A lone tryptophan sits on the strands of our target, a DUF4783 domain-containing protein from Chitinophagaceae, with an isoleucine and a tyrosine for company and charged side chains around them. Facing this surface is a helical minibinder of 64 residues. Nothing here is measured experimentally: the structures and the binding effects are all computational predictions.

Here is the target: MKKLYKKILFTILCVFSMSVAVQAQEPLQEVVQYIRGGNVAGMAKYFDKSVGININNNQATYSASQAEIILKDFFTKNVVKDFNVAQSGNRENNAQWAIGDLTTSTGNYQLYVKISMINSKFLIKDFRFEKIDKKPTQ

And here is the starting binder: DPSEELERKRQRLYLMYKPFKEDYENAKRAIEDSGDDDDDSLSDLAELLQLAEKYLAEYERYSQ

The binder's first helix lies across the target's W97, I99 and Y112, while its second meets R91, E92 and N93. Every mutation is in the binder, and we compare each mutant with the parent sequence, meaning the best design so far.

## Mutant 1: L15I

Relative to the parent sequence, L15I is predicted to weaken the association with the target. L15, in the first helix, rests against the target's Q110 and E130. Isoleucine is the same size but branches closer to the backbone, which may fit less well here, though the mutant has no reliable placement to inspect.

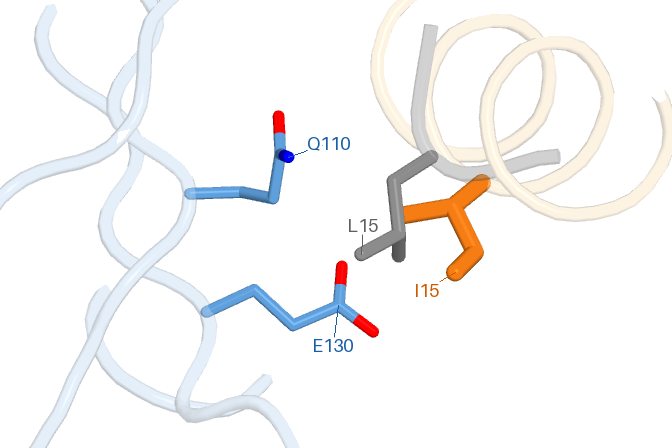
L15I beside the target's Q110 and E130, with the old side chain gray, the new one orange and target residues blue. These views use one predicted model apiece and draw its polar contacts as dashes; the text follows the consensus of the predictions, so the two can differ.

## Mutant 2: F20M

The F20M mutant's predicted affinity for the target decreases. F20 lies against the target's aromatic W97 and Y112, and with methionine the binding position becomes uncertain. A flexible chain is plausibly a poor substitute for a flat ring.

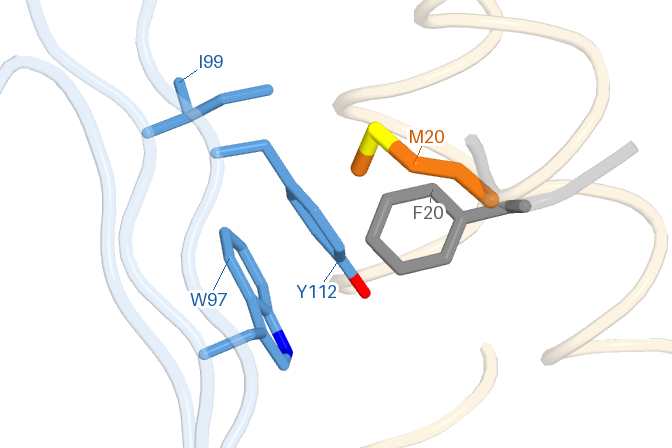
F20M with the target's W97, I99 and Y112.

## Mutant 3: E4L

The computed outcome of E4L for engagement of the target is essentially no change. E4, near the start of the first helix, has no lasting partner. Leucine reaches the target's K134, but the binder shifts and its F20 leaves the target's Y112, so gain and loss may cancel. We keep the parent sequence.

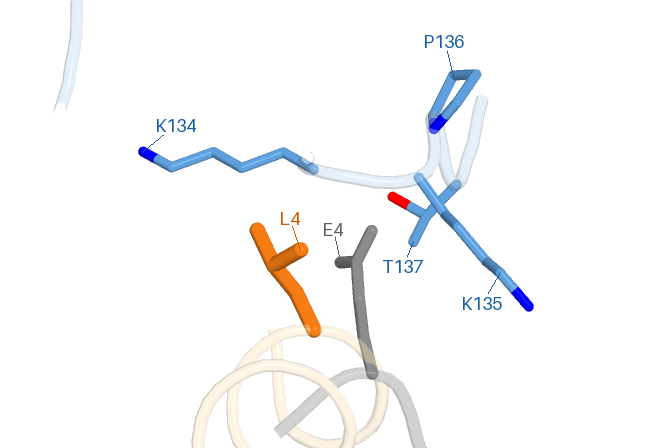
E4L near the target's K134, K135, P136 and T137.

## Mutant 4: D23V

Per the model, D23V probably lowers affinity for the target. D23, further along the first helix, forms a salt bridge with the target's K114. Valine cannot supply that charge, a likely reason for the loss, and the mutant finds no dependable binding position.

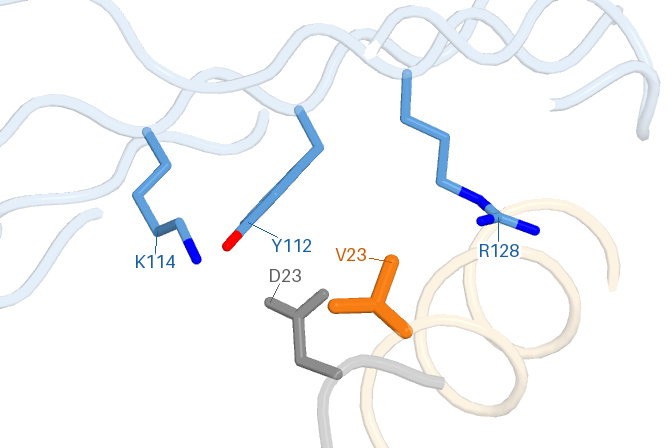
D23V laid onto the parent's pose, with the target's Y112, K114 and R128.

## Mutant 5: R12L

The predicted verdict on R12L is reduced binding. R12, also in the first helix, touches the target's A86 and pairs its positive tip with D101. Leucine keeps some hydrocarbon but gives up reach and charge, which probably matter. Its own contacts remain uncertain.

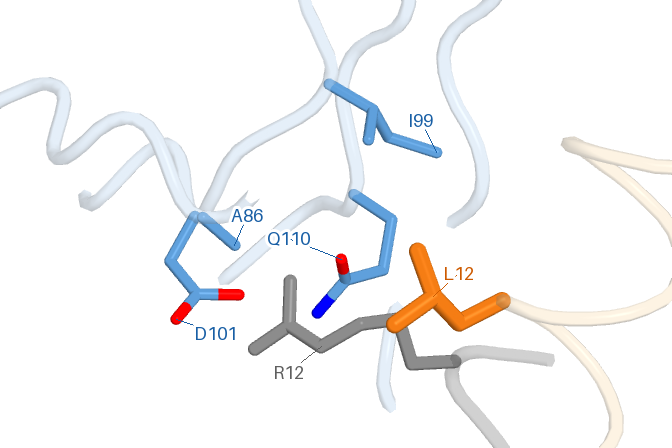
R12L with the target's A86, I99, D101 and Q110.

## Mutant 6: R12A+D23I+D44E+Y55F

The modelled interaction of R12A+D23I+D44E+Y55F loses strength against the parent sequence. The salt bridges from R12 and D23 are no longer possible. In the second helix, F55 lacks the hydroxyl for a hydrogen bond to the target's Q87, and E44 lengthens the acid that meets the target's R91 and N93. The complex is too uncertain to read, and we cannot apportion the blame.

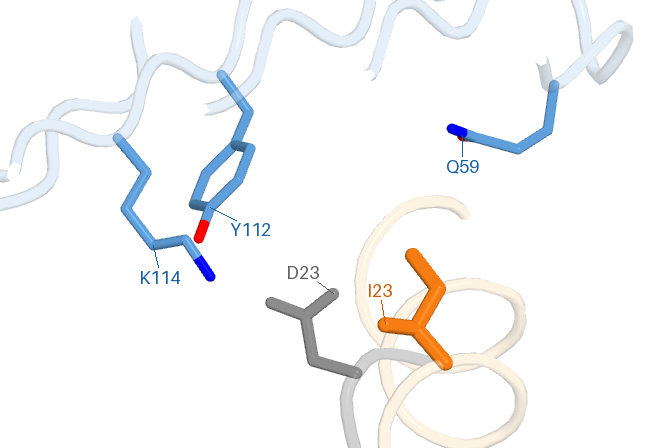
D23I from this mutant, laid onto the parent's pose near the target's Q59, Y112 and K114.

## Mutant 7: M16L

Relative to the parent sequence, M16L is predicted to strengthen the association greatly. Methionine, midway along the first helix, touches the target's Q87 and I99. Leucine instead nestles among W97, I99 and Y112, suggesting that a compact, branched side chain suits this hydrophobic patch.

The binder also shifts. Its R8 gains a backbone hydrogen bond to the target's Q110 and contact with I132, and its R12 reaches the target's I99. Meanwhile, binder K18 loses its salt bridge to target E130, and binder F20 leaves target Y112. We carry M16L forward.

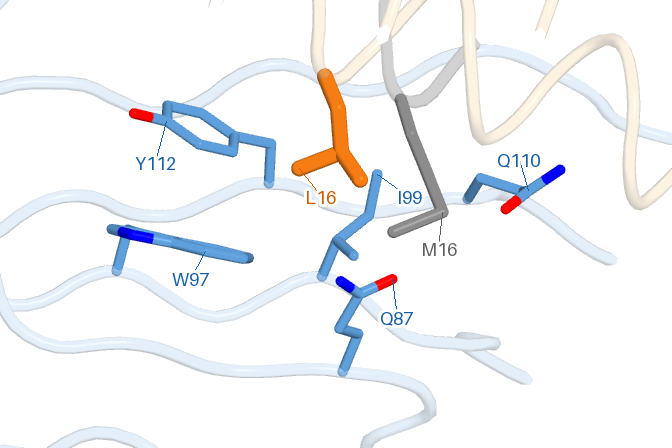
M16L among the target's Q87, W97, I99, Q110 and Y112.

## Mutant 8: D23Q

The D23Q mutant's computed affinity decreases sharply. Glutamine replaces the salt bridge to the target's K114 with hydrogen bonds to K114 and Y112. Taken with the valine result, this suggests that position 23 needs negative charge, and that polarity alone is not enough.

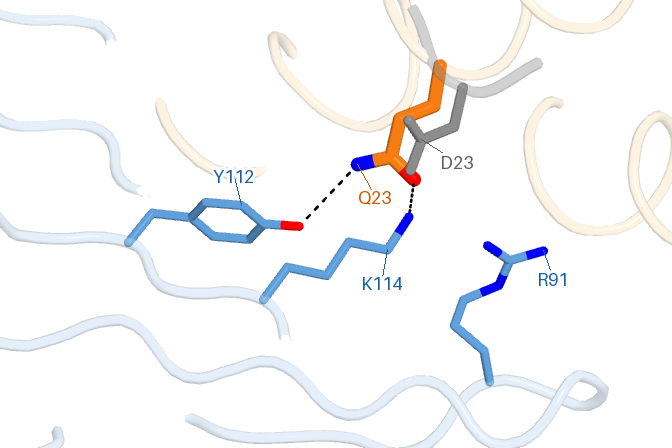
D23Q with the target's R91, Y112 and K114.

## Mutant 9: R12Y+E47K+L48T+L51K

The predicted outcome of R12Y+E47K+L48T+L51K is a large loss of engagement, with no trustworthy placement on the target. Tyrosine cannot reproduce R12's salt bridge to the target's D101. In the second helix, E47 pairs with the target's R91, L48 leans on it and L51 grazes it. Putting lysines beside that arginine may cause repulsion, but no mutation is isolated here.

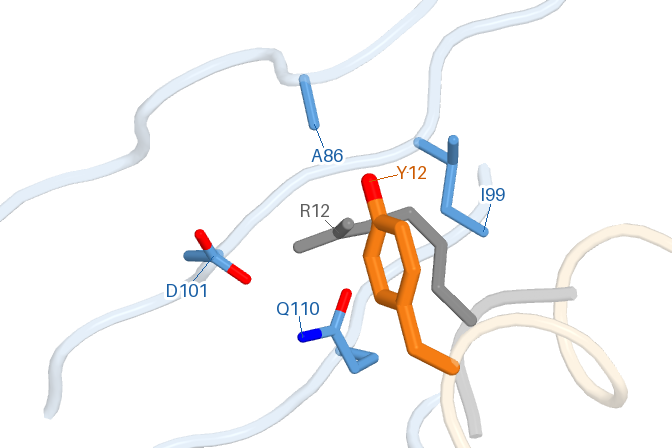
R12Y from this mutant, with the target's A86, I99, D101 and Q110.

## Mutant 10: L15I

Per the model, L15I, now on the M16L background, probably lowers affinity again. Both leucine and isoleucine touch the target's I99, Q110 and E130, so the contacts do not explain the difference.

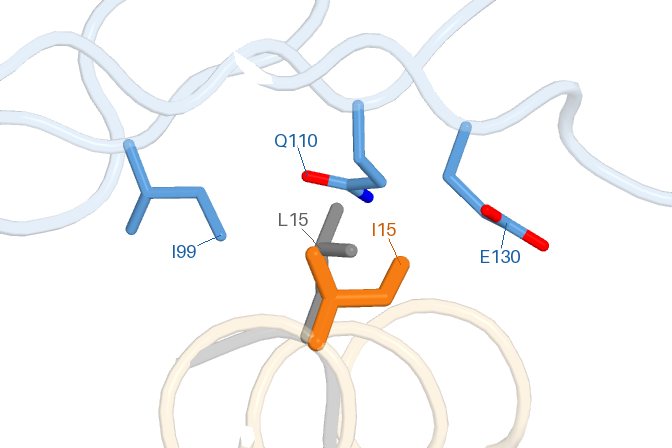
L15I with the target's I99, Q110 and E130, the old binder laid onto the new pose.

## Mutant 11: L48D

The computed verdict on L48D is much reduced binding. Aspartate turns a nonpolar contact with the target's R91 into a salt bridge, and the binder's F20 and D23 also reach that arginine. However, the binder's D44 and E47 lose their bridges to it. The added acid seems to compete with its neighbours for the same partner.

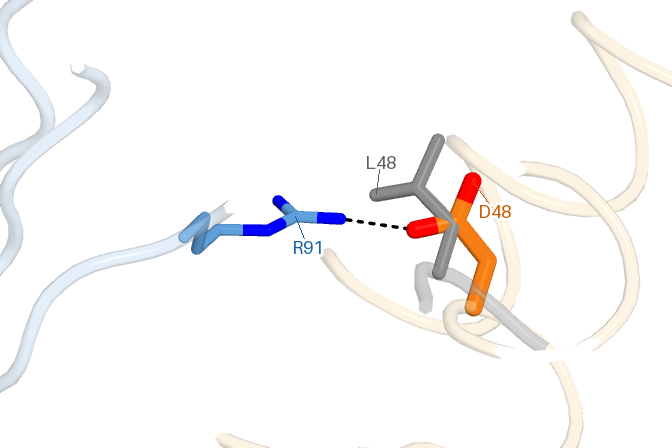
L48D beside the target's R91.

## Mutant 12: D1S+L15I+P19A+L48A

The predicted interaction of D1S+L15I+P19A+L48A gains strength over the parent sequence. Position 1, at the binder's tip, has no steady partner before or after, and I15 keeps leucine's partners. A19 retains proline's contact with the target's Y112 but lets go of R128, while A48 only brushes the target's R91.

Elsewhere, the binder's F20 meets that arginine and its D23 forms a salt bridge with it. Binder R8 loses its backbone hydrogen bond to target Q110, and binder E22 approaches the like-charged target D126. Removing a proline may steady the first helix, but that is a guess, since these mutations arrive together. All four go forward, including L15I, which fares worse alone.

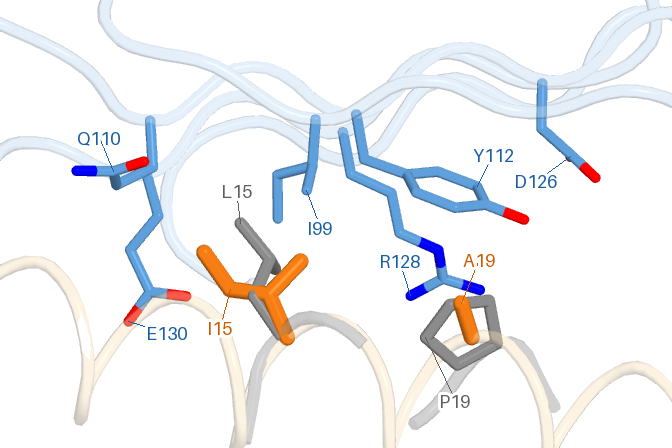
L15I and P19A with the target's I99, Q110, Y112, D126, R128 and E130.

## Mutant 13: R8E+R12L+E47Q+Y55T

Relative to the parent sequence, R8E+R12L+E47Q+Y55T is predicted to weaken the association severely, leaving the binding position unresolved. L12 and Q47 lack the charges that pair with the target's D101 and R91. E8 reverses the charge of a residue resting on the target's I132, and T55 is probably too short to reach the target's Q87. Any of these could contribute.

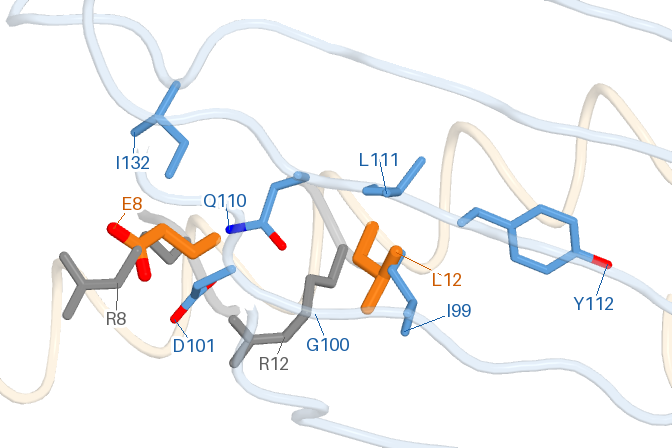
R12L and R8E laid onto the parent's pose, near the target's I99, D101, Q110, Y112 and I132.

## Mutant 14: Q11V

The Q11V mutant's modelled affinity increases. Q11, in the first helix, touches the target's Q110 and forms a hydrogen bond with the backbone of K131. Valine gives up that bond and fits against Q110, E130 and I132. Even polar side chains have hydrocarbon stems, and covering them is apparently worth more here.

Binder R12 also gains a hydrogen bond to target Q110, and binder I15 reaches target Y112, although binder F20 leaves target R91. Q11V joins the parent sequence.

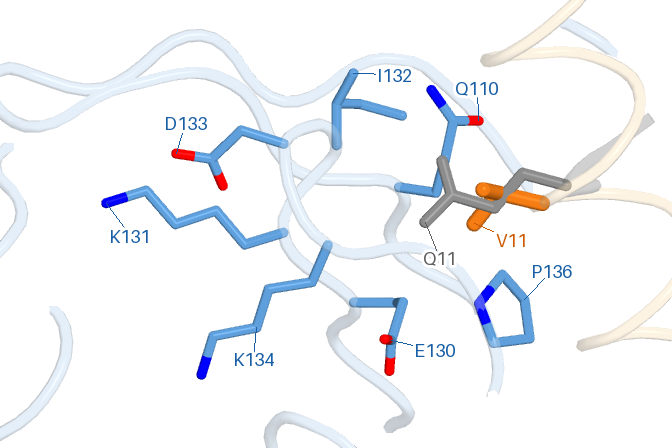
Q11V near the target's Q110, E130, K131 and I132.

## Mutant 15: K18R

The expected outcome of K18R for engagement is no real change. Lysine and arginine both merely skim the target's R128 from the first helix, so a neutral result makes sense. We retain K18.

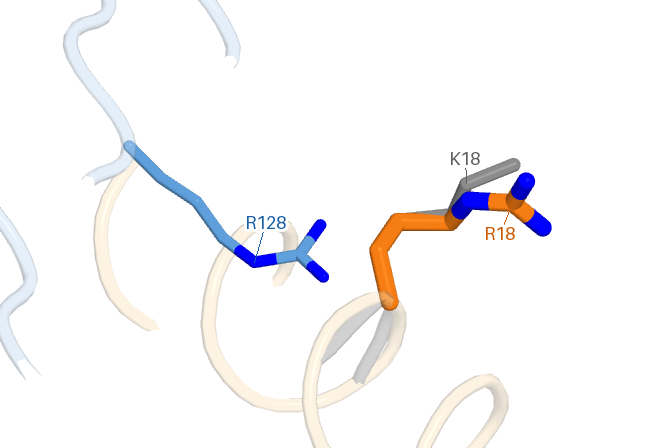
K18R beside the target's R128.

## Mutant 16: E22D

Per the model, E22D probably leaves affinity about the same. The shorter acid keeps the salt bridge to the target's R128 and no longer crowds its D126, while binder F20 regains target R91. These changes bring no clear benefit, so E22 stays.

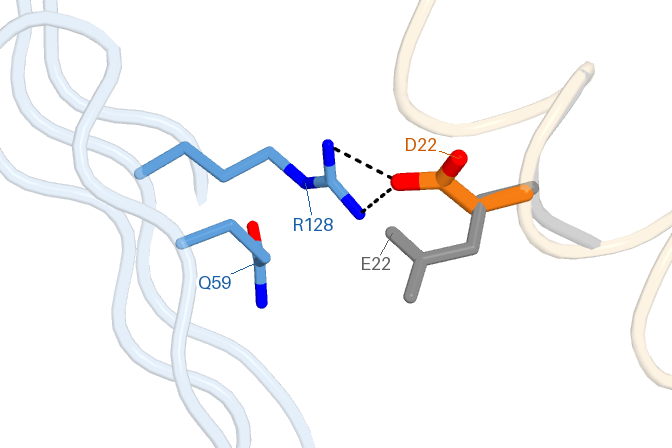
E22D with the target's Q59 and R128.

## Mutant 17: V11I+Y14R+F20Y+E47K

The predicted verdict on V11I+Y14R+F20Y+E47K is greatly reduced binding. I11 keeps valine's partners, and R14 makes a salt bridge to the target's E130 where tyrosine had no steady contact. Y20 swaps packing against the target's W97 for a hydrogen bond, and touches R91. K47 pairs with the target's E92 but abandons R91.

Binder K18 gains a hydrogen bond to target N57. Against that, binder L16 leaves target I99, and binder S43 and D44 lose hydrogen bonds to target E92 and R91, respectively. The new polar contacts seem not to repay these losses, though we cannot single out one mutation.

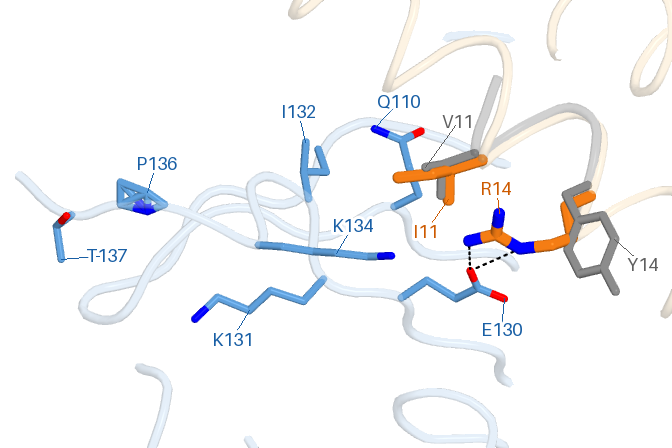
V11I and Y14R near the target's Q110, E130, K131 and I132.

## Mutant 18: E7S+R8H+A19F+E22D

The computed interaction of E7S+R8H+A19F+E22D loses a great deal of strength against the parent sequence. S7 gives up faint contacts with the target's I132 and K135, and H8 only grazes I132. F19, like alanine, touches the target's Y112 and R128, adding a backbone hydrogen bond to R128, while D22 has no stable partner.

The binder shifts, its K18 reaching the target's N57 and E130 and its F20 reaching Y112, but its V11 loses all its contacts. Since E22D alone is neutral, the bulky F19 may be displacing the helix, though the other mutations could share responsibility.

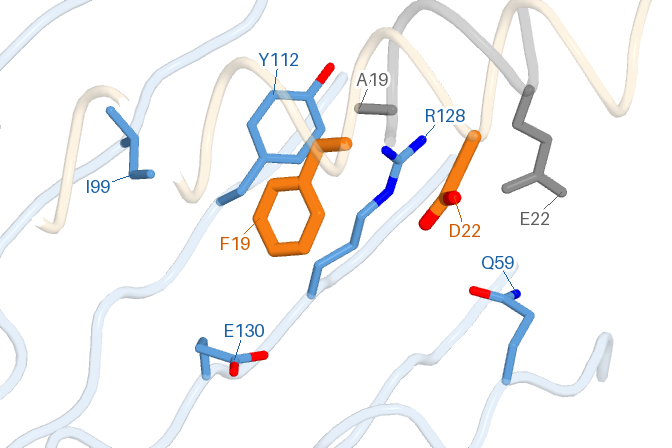
A19F and E22D with the target's Q59, I99, Y112, R128 and E130.

## What this target wants

The best design overall is mutant 14, carrying D1S+Q11V+L15I+M16L+P19A+L48A. It is predicted to bind far better than the starting design, with a confidently modelled interface.

Its sequence is: SPSEELERKRVRLYILYKAFKEDYENAKRAIEDSGDDDDDSLSDLAEALQLAEKYLAEYERYSQ

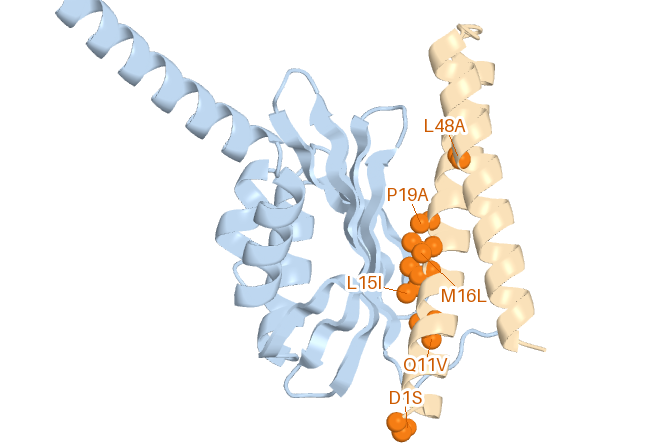
The final complex, with the target pale blue, the binder pale orange and side chains that differ from the start as orange spheres.

The predictions favor a nonpolar face on the binder's first helix. The clearest evidence is for leucine at 16, against the target's W97, I99 and Y112, and valine at 11, against its Q110, E130 and I132. Phenylalanine is preferred over methionine at 20. Isoleucine at 15 and alanines at 19 and 48 are supported only in combination.

Around that face, they favor matched charges: arginine at binder position 12 for the target's D101, aspartate at 23 for its K114 and R91, and either acid at 22 for its R128. The second helix holds the target's R91 through D44 and E47, with hydrogen bonds from binder S43 to target E92 and binder Y55 to target Q87, although none of these binder positions is tested alone.

The predictions argue against removing the charge at 12 or 23, or adding an acid at 48. More tentatively, they discourage lysine at 47 and a bulky ring at 19. A new salt bridge or hydrogen bond should be weighed against the contacts it displaces.